# Designing a minibinder for 4-carboxymuconolactone decarboxylase

The surface covered on the target, 4-carboxymuconolactone decarboxylase from Enterobacteriaceae, is mostly helical, with hydrophobic side chains alongside polar residues and a few loop positions. The binder is an 84-residue helical miniprotein. All structures and outcomes here are computed predictions, not measurements.

Target sequence: MQDVAPDFARYLIEFPFGDIYSRPGLDLRSREIATVAALTALGNATPQLKVHIAAARHVGLTQEEIIEVIMQMAVYAGFPAALNGLFAAKEVFATR

Starting binder: DEPEDLLILAIYIIYYLFGDEEDPNFEEFRRLLKIALRSLNKNNGGVFDSDELKARFREAFPDIEDIEEMLKILEEVFEELRNQ

Modelled complex:
């Protein structure tokens, strides 16, 4: 990243974490639920989805709760997006 | 949520994305970690206790295989920023 877009690394940290996630109106657990849902529904950001599935466990979501969030996206984004999200979660949960 | 919770989450995400085989000597991880510490410490208006952060990071992420190396880097960066 530093050799391609050096300033983007700063934006990637300062805006999502420094400006949005730091706001007091929603707790981190709820923010990760929303993030996993949004990335599942987008369907084109699997690396970022995997990161946030892993991170969600550490702010209080169980594997079962993460699976529930992803399955719910079949209602709004269709089964292909939800299935891809479930495959991503399976890969994350299989890591030791 | 405590202010350290957001920092710990950010460090984990940075490590997950940049702190593996594709980041020799953890160069990108160190760079992004400095940015995160400066940004999130400033936003909280506080002083982070590095010993407490390391203890809470171990508790939150016990499965990180190279956690001691990561925590050593965290301490090095924290001391670097503290001396500025």
């Amino acid at each position: 990243m530093q050799d391609v877009a050096p300033d983007f690394a700063r934006y990637l940290i300062e805006f999502p974490f420094g400006d949005i996630y730091s706001r007091p109106g929603l707790d981190l657990r709820s923010r990760e639920i929303a993030t996993v849902a949004a990335l599942t529904a987008l369907g084109n950001a699997t690396p970022q989805l995997k990161v946030h599935i892993a991170a969600a466990r550490h702010v209080g979501l169980t594997q079962e709760e993460i699976i529930e969030v992803i399955m719910q996206m079949a209602v709004y984004a269709g089964f292909p997006a939800a299935l891809n999200g479930l495959f991503a979660a399976k890969e994350v949960f299989a890591t030791r | 949520d405590e202010p350290e919770d957001l920092l710990i989450l950010a460090i984990y995400i940075i490590y997950y994305l940049f702190g593996d085989e594709e980041d020799p000597n953890f160069e990108e991880f160190r760079r992004l970690l400095k940015i995160a510490l400066r940004s999130l410490n400033k936003n909280n208006g506080g002083v982070f206790d590095s010993d407490e952060l390391k203890a809470r990071f171990r508790e939150a992420f016990p499965d990180i295989e190279d956690i001691e190396e990561m925590l050593k880097i965290l301490e090095e960066v924290f001391e670097e920023l503290r001396n500025q």

Each candidate adds mutations to the baseline, the best binder so far, and is compared with it.

1. Problem: Does L6F+A10F render the binder less effective? Solution: Yes, far less effective, as predicted. In the baseline's first helix, L6 lies against target F17, Y21, S22 and L28, and binder A10 meets target F17. The candidate cannot be placed reliably, perhaps because two added rings crowd this patch.

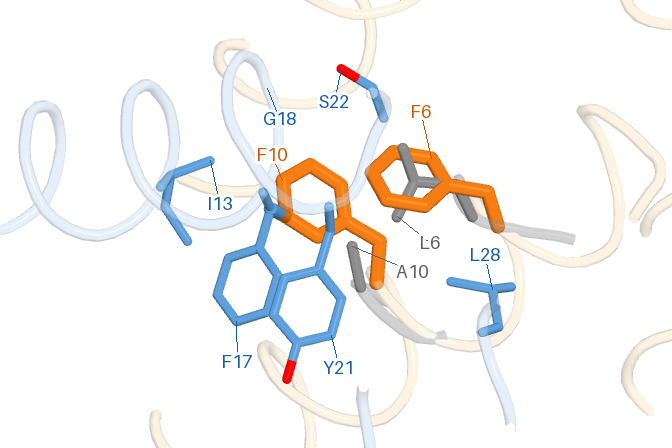
L6F+A10F near target F17, Y21, S22 and L28, with old side chains gray, new ones orange and target residues blue. Dashes in these pictures mark polar contacts in a single prediction; the text follows the consensus of the predictions, so the two can differ.

2. Problem: With I14V+E28L+L32F, would the complex be more or less stable? Solution: Far less stable, in the prediction. Baseline I14 and L32 both touch target I13, while binder E28 hydrogen-bonds to the backbone of target M1 and Q2. Leucine's side chain cannot make such bonds, but without a dependable structure the cause stays uncertain.

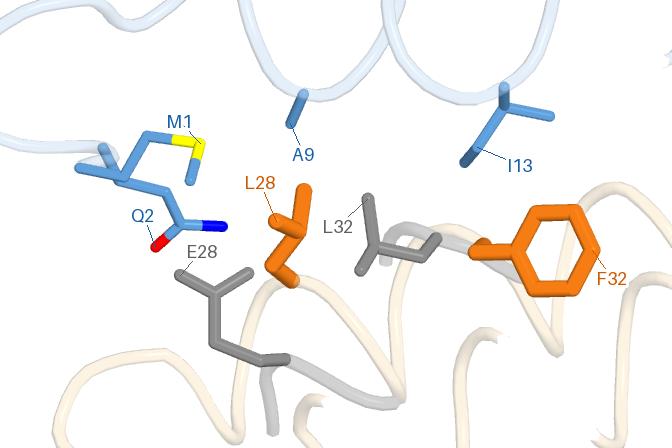
E28L+L32F beside target M1, Q2, A9 and I13.

3. Problem: How does D1N+A10Q+F61M rate as a modification? Solution: Most likely harmful to predicted binding. Binder N1 keeps a backbone hydrogen bond to target L28 but stops packing against it, and binder M61 only grazes target H58. Binder Q10 still meets target F17, whereas binder L40 no longer does. Together these losses may loosen the interface.

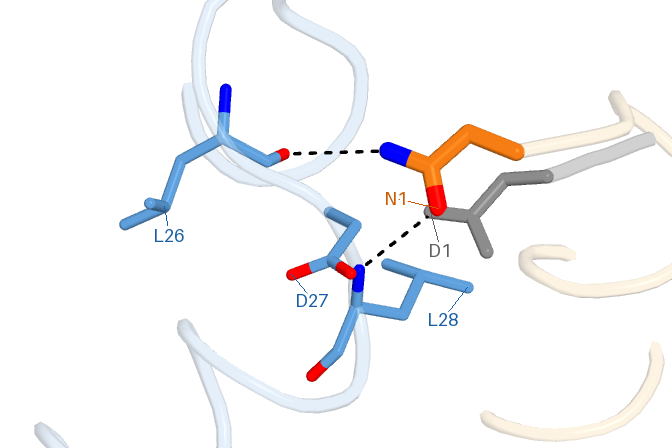
D1N beside target L26, D27 and L28.

4. Problem: Does Y16D+L17T impair binding? Solution: No, it improves predicted binding. In the first helix, D16 retains the tyrosine's contact with target V51 but not A54, and binder T17 only brushes target Q48 and V51, where leucine rested against V51. Reduced packing does not explain the gain. This candidate becomes the baseline.

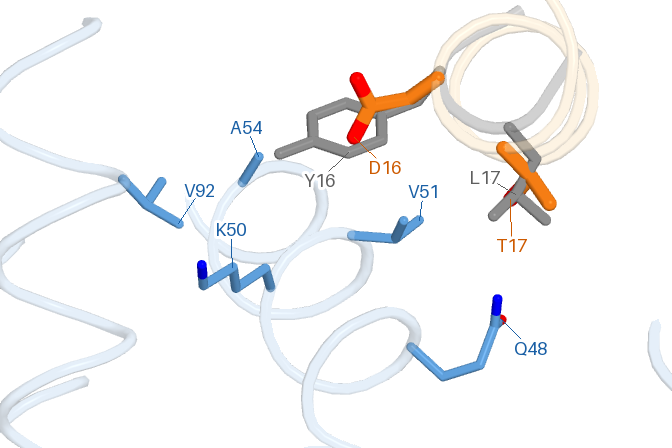
Y16D+L17T near target Q48, V51 and A54.

5. Problem: On this new baseline, does L6F+A10F leave binding intact? Solution: No, modelled binding is severely impaired. Baseline L6 touches target Y21, S22 and L28, and binder A10 touches target F17. Again no trustworthy complex emerges, suggesting that at least one site lacks room for phenylalanine.

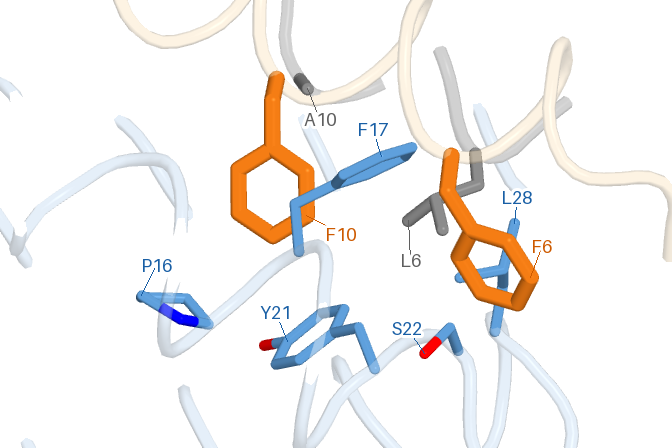
L6F+A10F near target F17, Y21, S22 and L28.

6. Problem: Could Y12I+L40I+F61Y boost affinity? Solution: Yes, it is predicted to. Binder position 12 shifts from target A54 and A55 to A55 and H58, binder I40 stays on target F17, and binder Y61 leaves target H58 to graze R96. Some contacts disappear, including binder A60's backbone hydrogen bond to target H58. Isoleucine may fit better at position 12, but no mutation is isolated. All three enter the baseline.

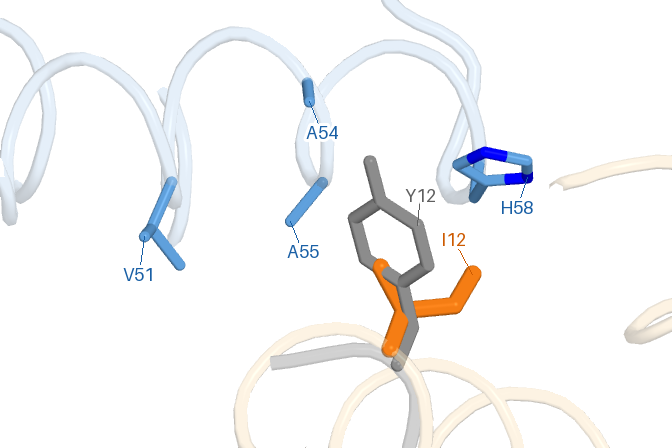
Y12I beside target A54, A55 and H58.

7. Problem: Does R31L+I35V make the binder less effective? Solution: No, it is predicted to be about equally effective. In the second helix, L31 touches target Q2 without arginine's hydrogen bond, and binder V35 preserves contact with target R10, I13 and E14. New contacts between binder E28 and target M1 may compensate. The baseline stands.

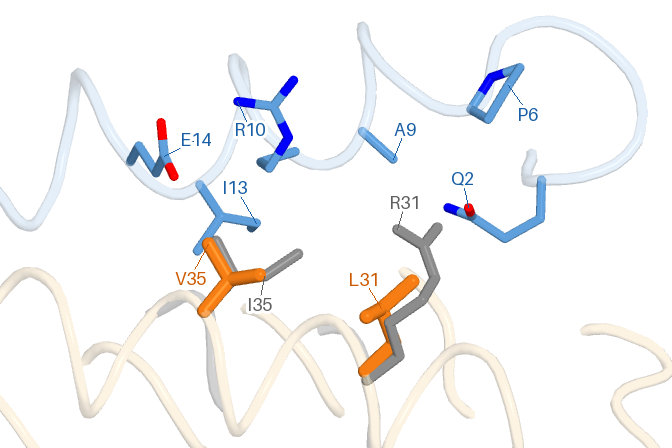
R31L+I35V near target Q2, R10, I13 and E14.

8. Problem: Would L6E+D16A+E28Q make the complex more or less stable? Solution: Less stable, as computed. Binder A16 loses the salt bridge that D16 now forms with target R96. Binder E6 gains a hydrogen bond to target S22's backbone but puts charge against hydrophobic target L28. Either change could be costly. Binder position 28 remains marginal in its contacts.

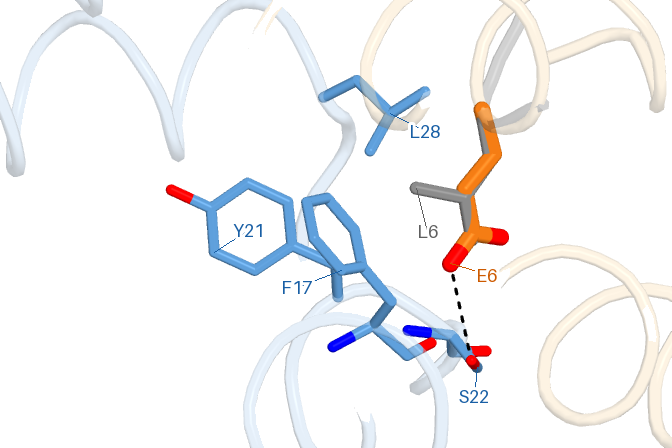
L6E among target F17, Y21, S22 and L28.

9. Problem: How would you rate F18L+A60G? Solution: Very harmful to expected binding. Binder F18 rests on target M1 and L12, whereas leucine finds no lasting contact. Binder position 60 only skims target H58 either way. Lost aromatic packing is a plausible cause, though glycine may also destabilize the third helix.

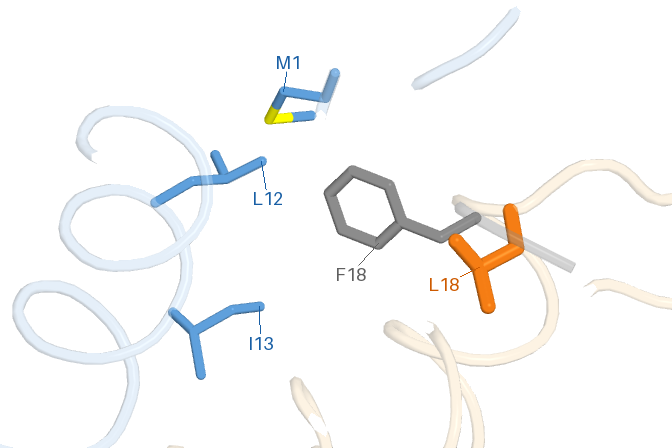
F18L near target M1, L12 and I13.

10. Problem: Does E28K+I35T impair binding? Solution: Yes, predicted binding is impaired. Binder T35 keeps target I13 and E14 but loses R10. Binder K28 settles against target Q2, which loses its hydrogen bond from binder R31. Since similarly sized valine was tolerated in candidate 7, threonine's polarity or lysine's charge may be responsible.

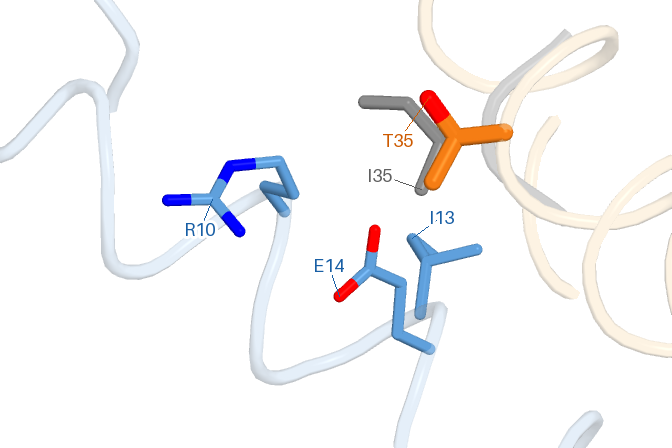
I35T beside target R10, I13 and E14.

11. Problem: Does D1S+I12Q+T17A leave binding intact? Solution: No, computed binding falls sharply. Binder S1 gives up aspartate's hold on target D27 and L28, binder Q12 loses target A55, and binder A17 makes no persistent contact. The salt bridge to target R96 also disappears. A new hydrogen bond from binder N44 to target S22 apparently cannot offset this.

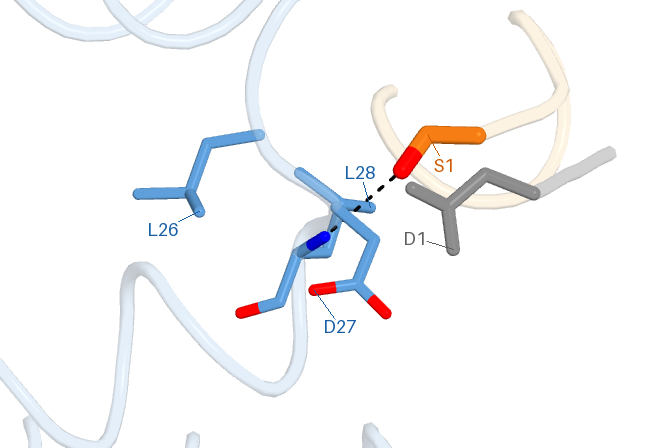
D1S beside target L26, D27 and L28.

12. Problem: Could F18Y+L32Y+S39Y boost affinity? Solution: No, it is expected to reduce it. Binder Y32 and Y39 add hydrogen bonds to target Q2 and D19, respectively. However, binder Y18 abandons target M1 and L12 and merely grazes I13. As with leucine, losing the phenylalanine's packing may be the cost.

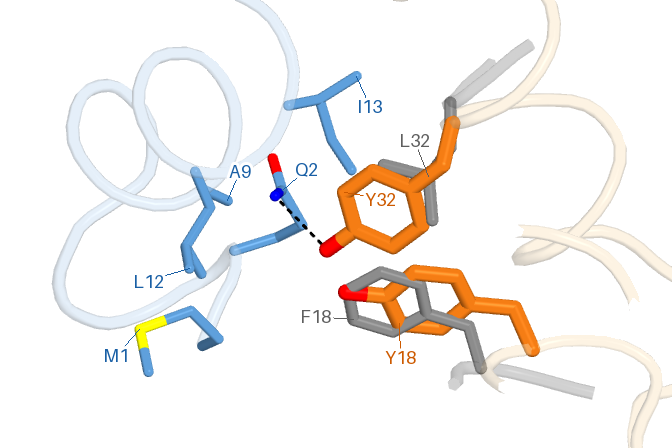
F18Y+L32Y near target M1, Q2, A9, L12 and I13.

13. Problem: Does L32I+N43D render the binder less effective? Solution: Yes, according to the prediction. Binder L32 spans target A9 and I13, but isoleucine reaches only I13. Binder D43 brushes target G18, where asparagine had no lasting partner. Branching nearer the backbone may suit position 32 poorly, although the added charge could also matter.

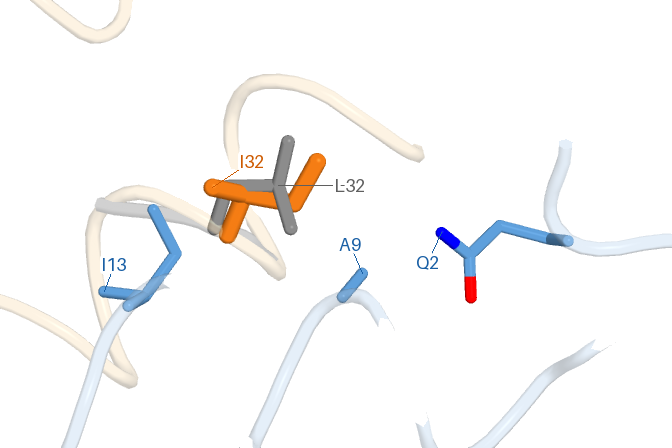
L32I beside target Q2, A9 and I13.

14. Problem: With D1K+A10F, would the complex be more or less stable? Solution: Far less stable, as modelled. Binder K1 loses aspartate's packing and backbone hydrogen bond around target D27 and L28. Binder F10 touches target F17, as alanine already did. The lost anchor, the extra bulk or both may be at fault.

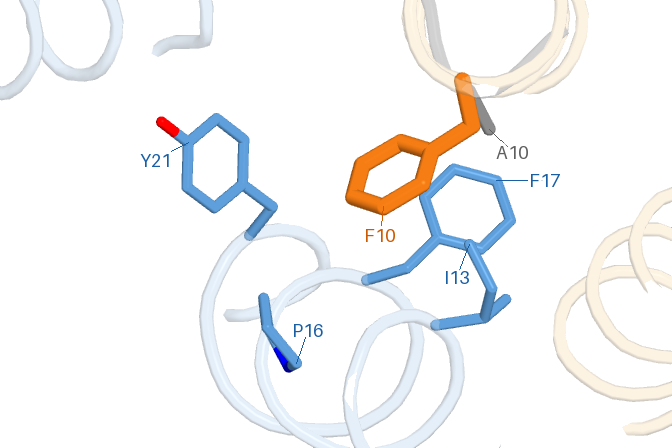
A10F near target I13, P16, F17 and Y21.

15. Problem: How does I13Y+E28Q+R31Y rate? Solution: Most likely beneficial to predicted binding. Binder I13 touches target F17, V51 and A55. Tyrosine gives up A55 but adds target L12, I13, Q48 and H52, hydrogen-bonding to Q48. A ring with a polar tip seems suited to this mixed surface. Binder Q28 bonds to the backbone of target M1 and Q2, and binder E21 to that of M1, so credit may be shared. Binder Y31 touches target Q2 without arginine's hydrogen bond. All three mutations join the baseline.

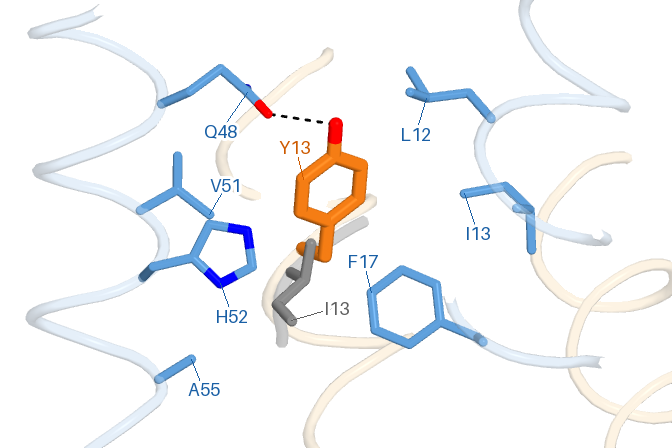
I13Y among target L12, I13, F17, Q48, V51 and H52.

16. Problem: Does D1M+Y13L+R56Q impair binding? Solution: Yes, modelled binding weakens. Binder L13 loses target I13, H52 and the hydrogen bond to Q48, consistent with tyrosine being useful. Yet binder M1 also loses the bond to target L28, and binder Q56 bonds to target H58 without arginine's hold on its backbone, so the causes cannot be separated.

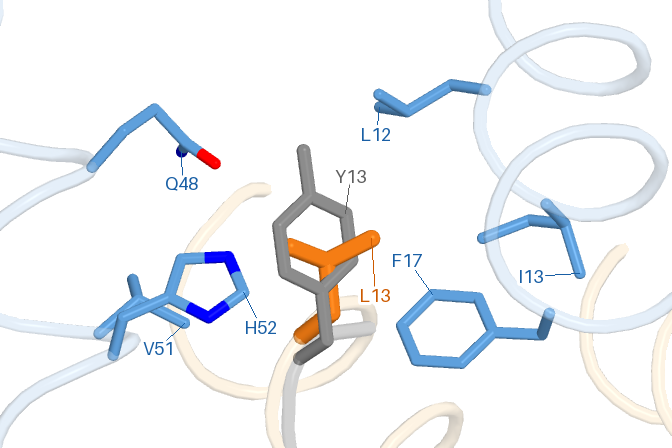
Y13L among target L12, I13, F17, Q48, V51 and H52.

17. Problem: Does L9W+T17L+E59Q leave binding intact? Solution: No, predicted binding suffers greatly. Binder W9 trades target A55 for F17 and hydrogen-bonds to target E32, while binder L17 forfeits the bond that threonine now makes to target Q48. Binder Q59 loses a faint contact with target H58. Crowding by tryptophan or the missing bond may explain the drop.

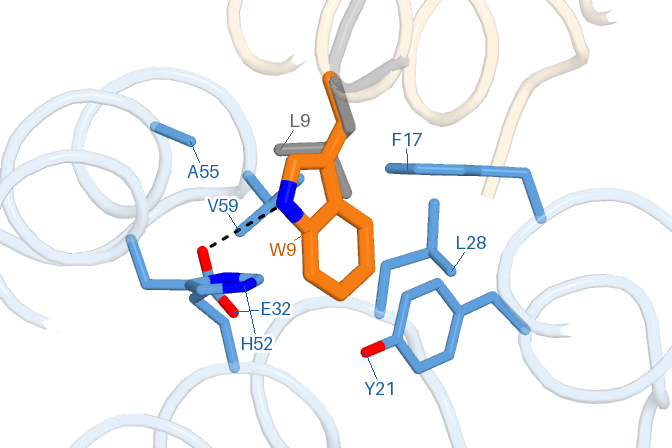
L9W among target F17, Y21, L28, E32, A55 and V59.

18. Problem: Could Y31W+R56T boost affinity? Solution: No, expected affinity falls steeply. Binder W31 extends beyond target Q2 to P6 and A9, but binder Q28 stops packing against target Q2. Binder T56 loses arginine's hydrogen bond to target H58's backbone, probably because it is too short. These losses may outweigh the larger ring's reach.

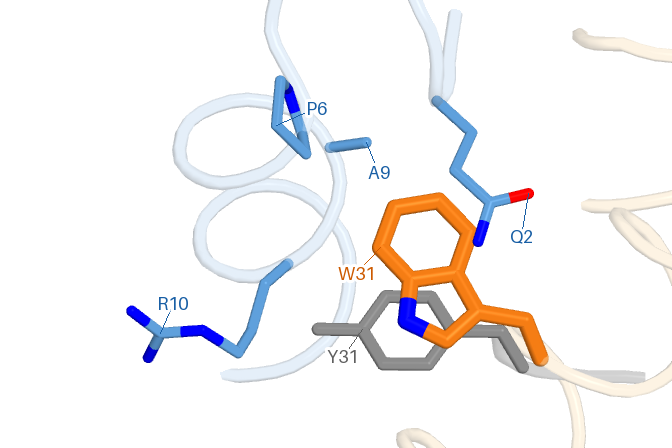
Y31W near target Q2, P6, A9 and R10.

The best design is candidate 15, which carries Y12I+I13Y+Y16D+L17T+E28Q+R31Y+L40I+F61Y. It is predicted to bind far better than the starting binder, with a confidently modelled interface.

Final binder: DEPEDLLILAIIYIYDTFGDEEDPNFEQFRYLLKIALRSINKNNGGVFDSDELKARFREAYPDIEDIEEMLKILEEVFEELRNQ

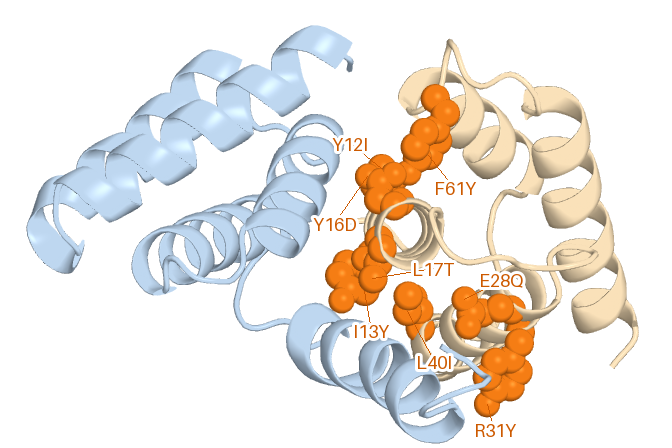
The final complex, with the target pale blue, the binder pale orange and side chains that differ from the start as orange spheres.

The predictions favor a first helix with compact hydrophobic side chains, L6, L9, A10 and I12, over target F17, Y21, L28 and A55. Further along, they favor polar groups with partners: binder Y13 and T17 for target Q48, and binder D16 for target R96. Binder F18 covers target M1 and L12, while aliphatic residues at binder positions 32 and 35 cover target I13. Binder D1, Q28 and R56 supply hydrogen bonds to the target's backbone.

Because mutations came in groups, each preference is an inference. The predictions argue against large rings at binder positions 6, 9 and 10, against replacing binder D1, F18 or L32, and against gaining a hydrogen bond at the expense of established packing.